# Designing a minibinder for dihydroneopterin aldolase

How does a small protein grip a helical surface where nonpolar side chains lie among charged and polar ones? This site on dihydroneopterin aldolase from Caballeronia fortuita poses that problem: covering its hydrocarbon releases water, but burying a neighboring charge without a partner costs energy.

Target sequence: MDIVYIEGLTGETVVGIDKSELHDPQTVRMSLAIGVATLRACATDRIEDTINYAAVREAIHVLLASHGVQLLEALAERIAQMVIADFGAQWVRVVLAKPAKFDDVDAVGVVIERRRRGANRDLGWIGRGYVVG

Starting binder, 65 residues: SIAEAIREILRFVKAMRKGEFKSEEEFNRRFEPVEEKAKKNGVSVRFVKNIHKDLLRQFRERMAQ

Here is the predicted structure of the unmutated complex.
Amino acid sequence: MDIVYIEGLTGETVVGIDKSELHDPQTVRMSLAIGVATLRACATDRIEDTINYAAVREAIHVLLASHGVQLLEALAERIAQMVIADFGAQWVRVVLAKPAKFDDVDAVGVVIERRRRGANRDLGWIGRGYVVG
Amino acid sequence: SIAEAIREILRFVKAMRKGEFKSEEEFNRRFEPVEEKAKKNGVSVRFVKNIHKDLLRQFRERMAQ
């Protein structure tokens, strides 16, 4: 499994359940590790043969501006499922953090990992590459 | 490009959140070309549909205030 990653992406979003958080954007910081079976661009040097991280970055900003969730966990889930469903990831790790409102805590965050569900059921490593429709 | 088409979606989202659309009819009219560009440039139909549903729900809630 080959991995493309985005490190230290920041954006503004409204997230949280406290009254102080409901109306004011907060800076969130995230990193993504995106797994694919084989990164064909290593051989072809073509953008269509890799994870288009510029497009992923833009899609994340769309989600940050448009989500209706309150918890970092739910936001991280939305990001993970989007990367799997819309960018062809087999696996993704999302690290998502925001500034803590506690004097003795710098930040709070989540780390989640998700896999494409159908990939394991669909044979894993067998037969995938020759089934062309 | 795919990234440029997604950036147009982001621009639409920001316009909606600033209150630039006065009716659901205007929302739909302004979204149609954005969706069309996304389709032409290979943006996932699922991604666009999911964003559309979320934005329309938020827009309707805002208009109900």

All structures and binding outcomes here are computed, and none has been measured. Each candidate is made from, and compared with, the best design so far, called the incumbent.

## I6F and R17K

In binder helix 1, I6 rests on target A55, E58 and A59, while R17 hydrogen-bonds to the backbone of target A65. Should I prioritize I6F with R17K?

Prediction: Yes, computed binding rises, and this candidate becomes the incumbent. F6 additionally reaches target V62, while K17 only grazes target A65 and H67. Binder F47 gains target L63, and binder A3 loses target A54 and A55. Extra nonpolar contact may help, but neither mutation can be credited alone.

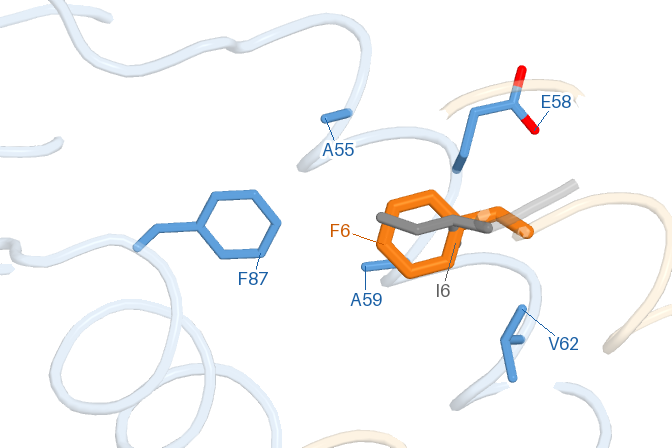
I6F beside target A55, E58, A59 and V62, with the old side chain gray, the new one orange and target residues blue. Here and below, any dashes link polar atoms that lie close in one sampled model; some don't hold up in repeat predictions, and the text doesn't count them.

## F6V

Binder F6 covers target A55, E58, A59 and V62. Does shrinking it to valine affect binding?

Prediction: It doesn't appear to in the model, so F6 stays. V6 retains only target V62. Contacts shift elsewhere, including a new hydrogen bond from binder K17 to target A65 and a lost salt bridge from binder R7 to target E58, so gains and losses may cancel.

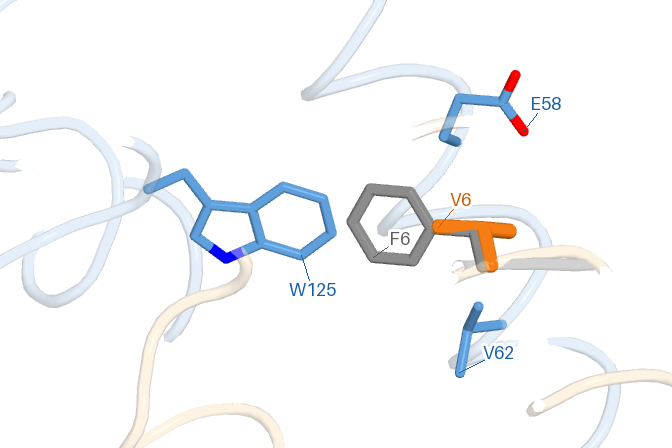
F6V near target E58, V62 and W125, with the old binder laid onto the new pose.

## K17Y

Binder K17 only brushes target A65 and H67. Would K17Y leave the design binding any differently?

Prediction: Yes, it is expected to bind more weakly, and K17 remains. Y17 makes a hydrogen bond to the backbone of target A65, so the contacts do not explain the decline.

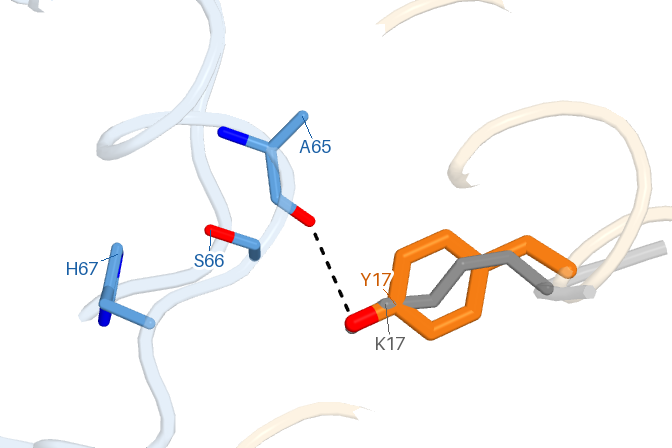
K17Y beside target A65, S66 and H67.

## Q58N

Q58, in binder helix 3, hydrogen-bonds to the backbone of target S66. Does Q58N render the binder less effective?

Prediction: No, it is modelled as about equally effective, and Q58 stays. The shorter amide has no lasting target contact, while binder K17 gains a bond to the backbone of target A65. The lost bond may be minor or compensated.

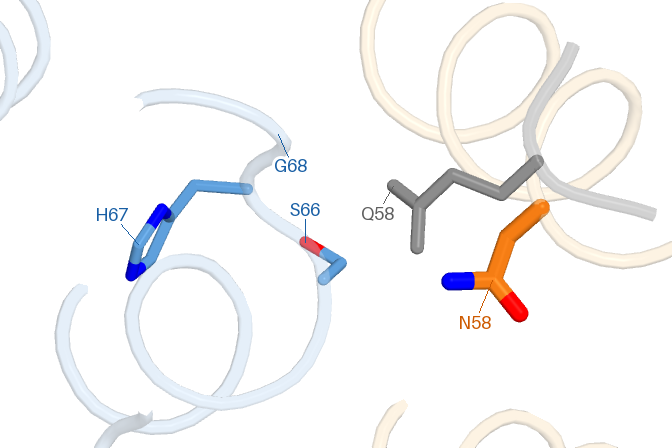
Q58N beside target S66, H67 and G68.

## F6N

The ring of binder F6 lies across target A55, E58, A59 and V62. Would the F6N candidate bind less well than the incumbent?

Prediction: Yes, predicted binding is far weaker, and the mutation is dropped. No reliable bound arrangement emerges, so new contacts cannot be assigned. A polar amide probably pays heavily for leaving water to face alanines and valine.

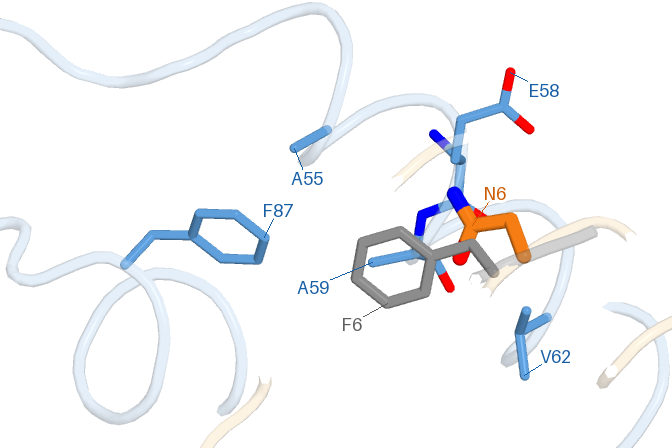
F6N laid onto the earlier design's pose, near target A55, E58, A59 and V62.

## V13I and R57Y

V13, in binder helix 1, touches target A65 and S66, and R57, in binder helix 3, skims target G68. Should I prioritize V13I with R57Y?

Prediction: There is no particular reason to, as computed binding is about unchanged, and neither is kept. I13 holds target A65 but loses S66, Y57 finds no steady partner, and binder K17 bonds to the backbone of target A65. The added bulk seems to find no new surface.

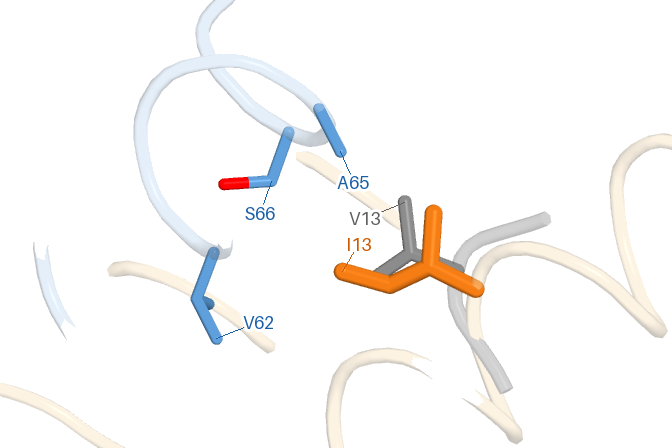
V13I beside target V62, A65 and S66.

## R46P

R46, early in binder helix 3, lies against target A85 and D86 and forms a salt bridge with the latter. Does R46P affect binding?

Prediction: It doesn't appear to alter modelled binding, and R46 stays. P46 makes no persistent target contact. Binder A3 regains target A55, binder K17 bonds to target A65, and binder S44 trades packing on target D86 for a backbone hydrogen bond. The salt bridge looks dispensable, at least with these adjustments.

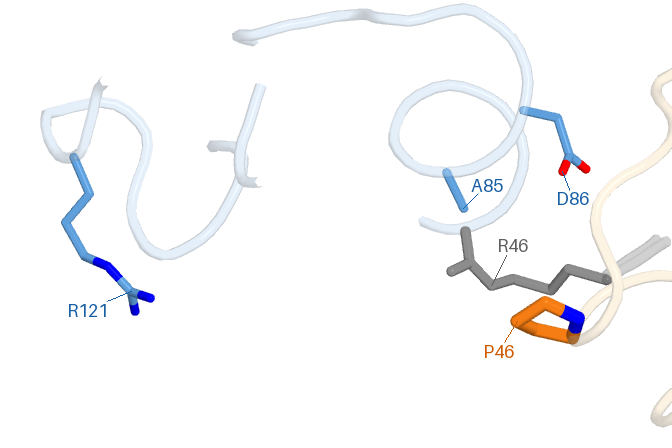
R46P beside target A85, D86 and R121.

## L55H

L55, in binder helix 3, sits against target S66. Would L55H leave the design binding any differently?

Prediction: Yes, it is expected to bind far more weakly, so L55 is retained. H55 still touches target S66, leaving the loss unexplained by contacts. One possibility is the cost of partly burying a polar ring.

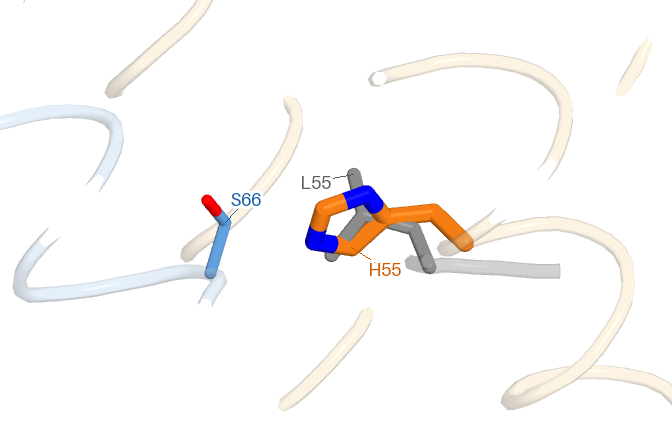
L55H beside target S66.

## F6L

Binder F6 spans target A55, E58, A59 and V62. Does replacing it with leucine render the binder less effective?

Prediction: No, it is modelled as more effective, and F6L joins the incumbent. L6 keeps target A55, E58 and A59 but gives up V62. Fit may matter more than reach here: leucine extends farther than valine without the rigid bulk of a ring.

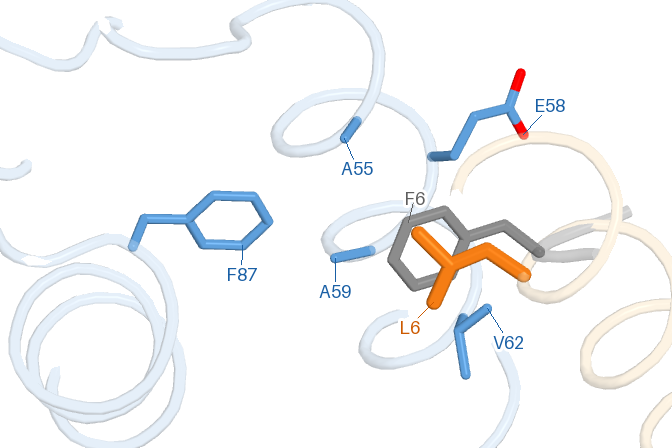
F6L beside target A55, E58, A59 and V62.

## R57A

The binder's R57 makes only glancing contact with target G68. Would the R57A candidate bind less well than the incumbent?

Prediction: No, it is predicted to bind about as well, and the incumbent stands. Alanine makes no sustained target contact. Like the earlier tyrosine, it suggests that this position contributes little to the interface.

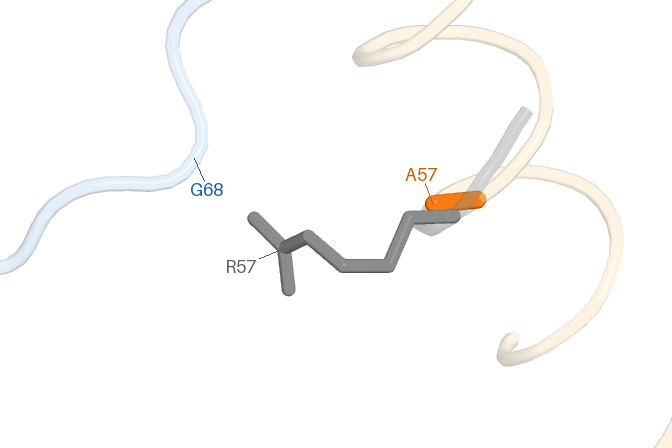
Binder R57A beside target G68.

## S44H

S44, in the binder loop before helix 3, touches and hydrogen-bonds to target D86. Should I prioritize S44H?

Prediction: No, deprioritize it, because computed binding falls. S44 stays. H44 bonds to the backbone of target D86 and lies against D86 and W125, while binder R46 loses target A85 and its salt bridge to D86. A small hydroxyl probably suits this carboxylate better than a ring does.

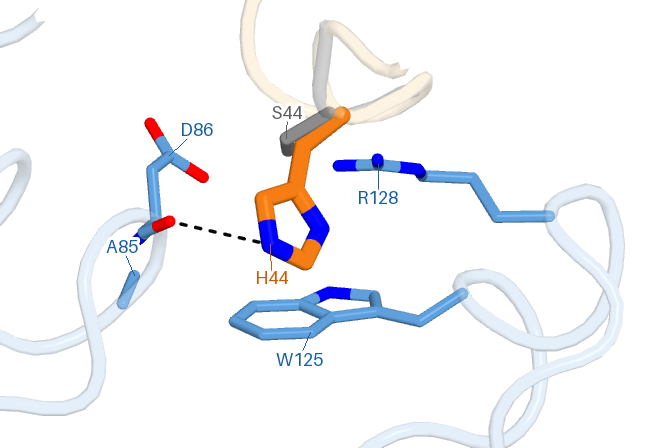
S44H near target A85, D86 and W125, with the old binder laid onto the new pose.

## S44Y

Tyrosine also carries a hydroxyl, though much farther from the backbone than in binder S44, which bonds to target D86. Does S44Y affect binding?

Prediction: It seems to, as modelled binding weakens greatly, and the mutation is discarded. Y44 leaves target D86, bonding to target D122 and touching G124, and binder R46 loses target A85. The long side chain likely overshoots serine's partner.

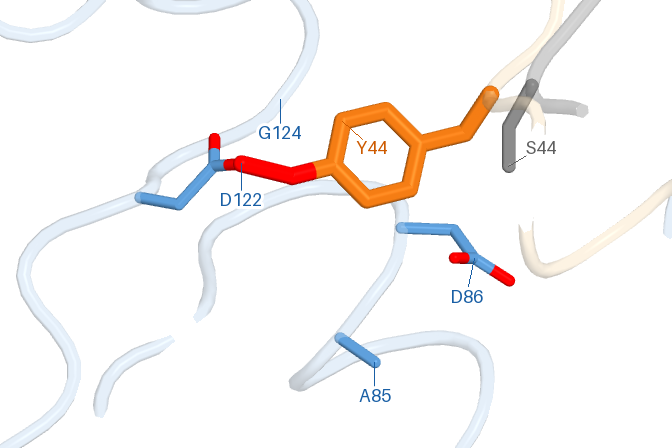
S44Y beside target A85, D86, D122 and G124.

## R7Q and F47N

R7, in binder helix 1, forms a salt bridge with target E58. F47, in binder helix 3, nestles among target A59, V62, L63 and M82. Would R7Q with F47N leave the design binding any differently?

Prediction: Yes, expected binding is far weaker, and neither is carried forward. Q7 touches target E58 without the charge pairing. N47 leaves the nonpolar patch to bond with target D86, which loses its salt bridge to binder R46. Uncovering that patch is a plausible cause, but this candidate cannot separate the two mutations.

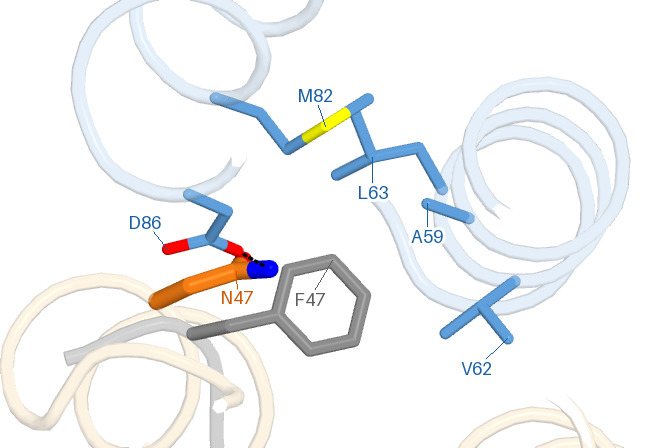
F47N beside target A59, V62, L63, M82 and D86.

## A3V

A3, near the start of binder helix 1, scarcely reaches target E58. Does A3V render the binder less effective?

Prediction: No, it is computed to be more effective, and A3V enters the incumbent. V3 settles onto target A54 and A55. Its extra methyl groups probably cover nonpolar surface that alanine was leaving exposed.

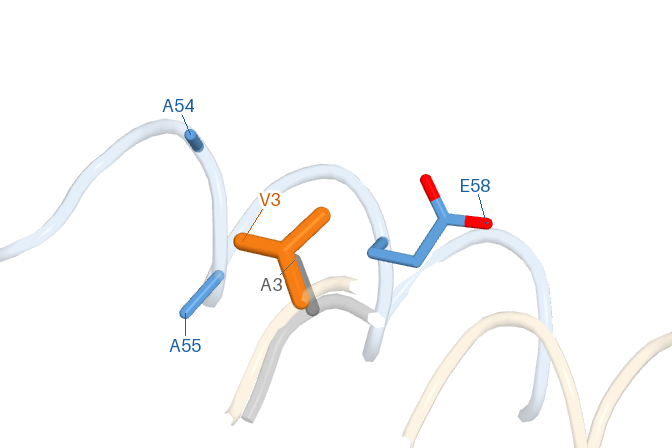
A3V beside target A54, A55 and E58.

## S44H with V3 in place

In the updated incumbent, binder S44 still touches and hydrogen-bonds to target D86. Would the S44H candidate bind less well here?

Prediction: Yes, predicted binding is weaker, and serine remains. H44 touches target D86 without a hydrogen bond, and binder R46 loses its salt bridge. Since R46P tolerates losing that bridge, the change at the serine itself is the likelier cause.

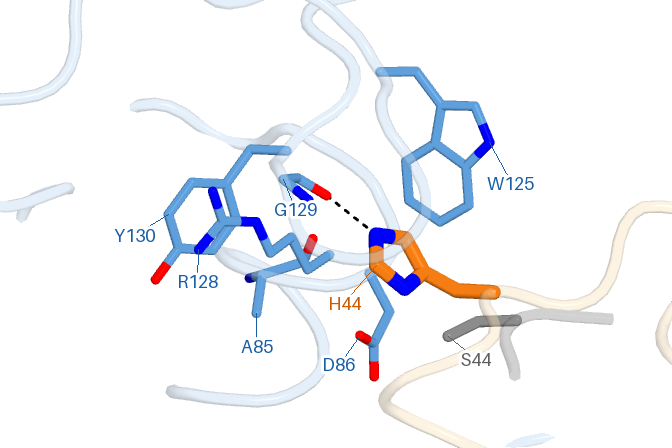
S44H beside target A85, D86, W125 and R128.

## V3I

Binder V3 rests on target A54 and A55. Should I prioritize the slightly larger V3I?

Prediction: There is no particular reason to, since modelled binding is essentially unchanged, and V3 stays. I3 keeps these contacts and adds target E58. Valine apparently covers the useful surface already.

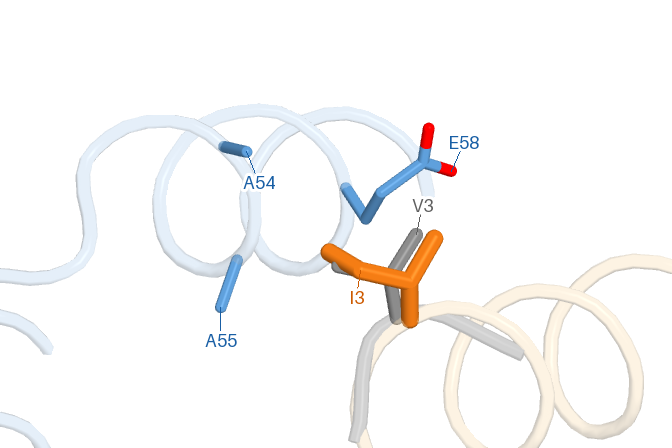
V3I beside target A54, A55 and E58.

## L6W

Binder L6 fits against target A55, E58 and A59. Does L6W affect binding?

Prediction: It seems to, as computed binding weakens sharply, so L6 is kept. W6 adds target V62 and F87, but binder I2, R46 and F47 lose target A55, A85 and A59, respectively. The large indole may wedge the surfaces apart.

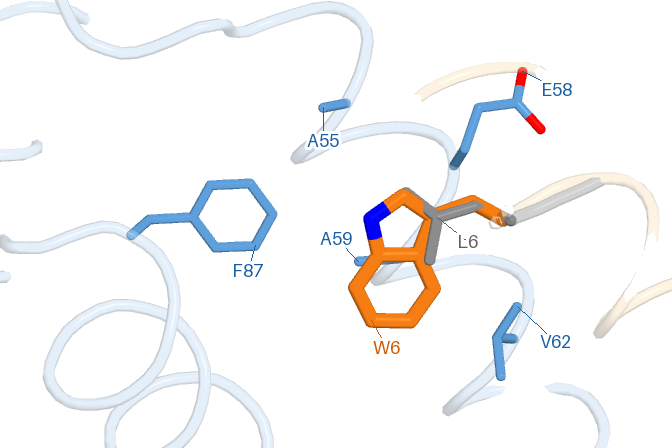
L6W beside target A55, E58, A59, V62 and F87.

## F47V

Binder F47 covers target A59, V62, L63 and M82. Would F47V leave the design binding any differently?

Prediction: Yes, it is expected to bind far more weakly, and F47 stays. V47 merely grazes target M82 and D86, while binder I2, S44 and R46 lose their packing on target A55, D86 and A85, respectively. Valine is nonpolar but seems too short to fill this patch.

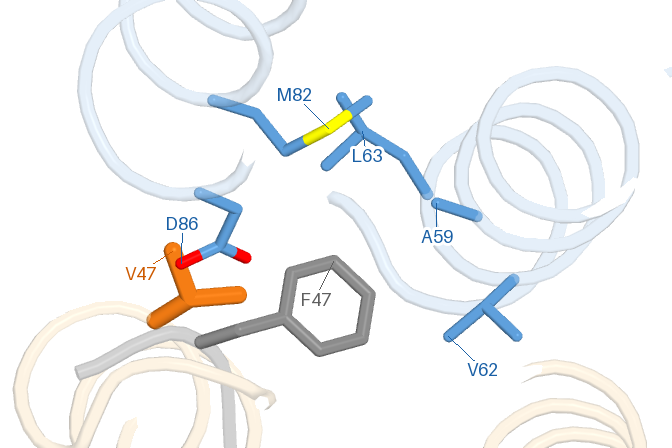
F47V beside target A59, V62, L63, M82 and D86.

## What does this target want from a binder?

The best design carries A3V, I6L (by way of phenylalanine) and R17K. Its interface is confidently modelled, and its predicted binding is far better than the starting design's.

Final binder: SIVEALREILRFVKAMKKGEFKSEEEFNRRFEPVEEKAKKNGVSVRFVKNIHKDLLRQFRERMAQ

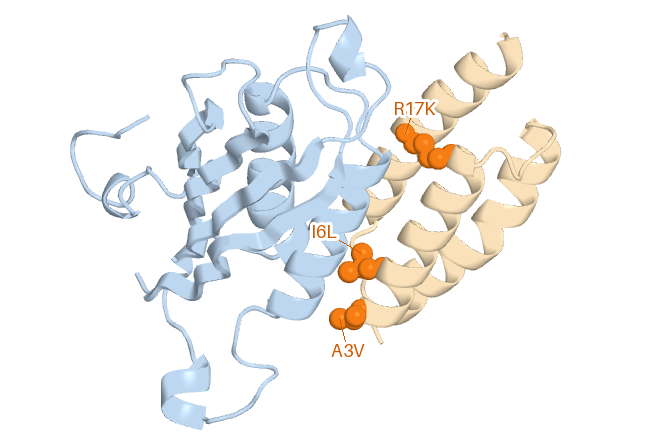
The whole final complex, with the target pale blue, the binder pale orange and side chains that differ from the start as orange spheres.

The predictions favor nonpolar side chains sized to the target helix that bears A55, A59 and V62. Binder position 47 does best with phenylalanine, which also reaches target L63 and M82. Binder position 6 prefers medium-sized leucine to phenylalanine or valine, and position 3 favors valine or isoleucine over target A54 and A55.

Around this center, the predictions favor a small serine at binder position 44, bonded to target D86, and leucine at position 55, against target S66. Binder positions 13, 46, 57 and 58 tolerate the mutations tried. The separate contributions of binder R7 and of R17K remain unresolved.

The mutations to avoid, by these predictions, are polar asparagine or bulky tryptophan at binder position 6, a short side chain at 47, rings at 44, histidine at 55 and tyrosine at 17.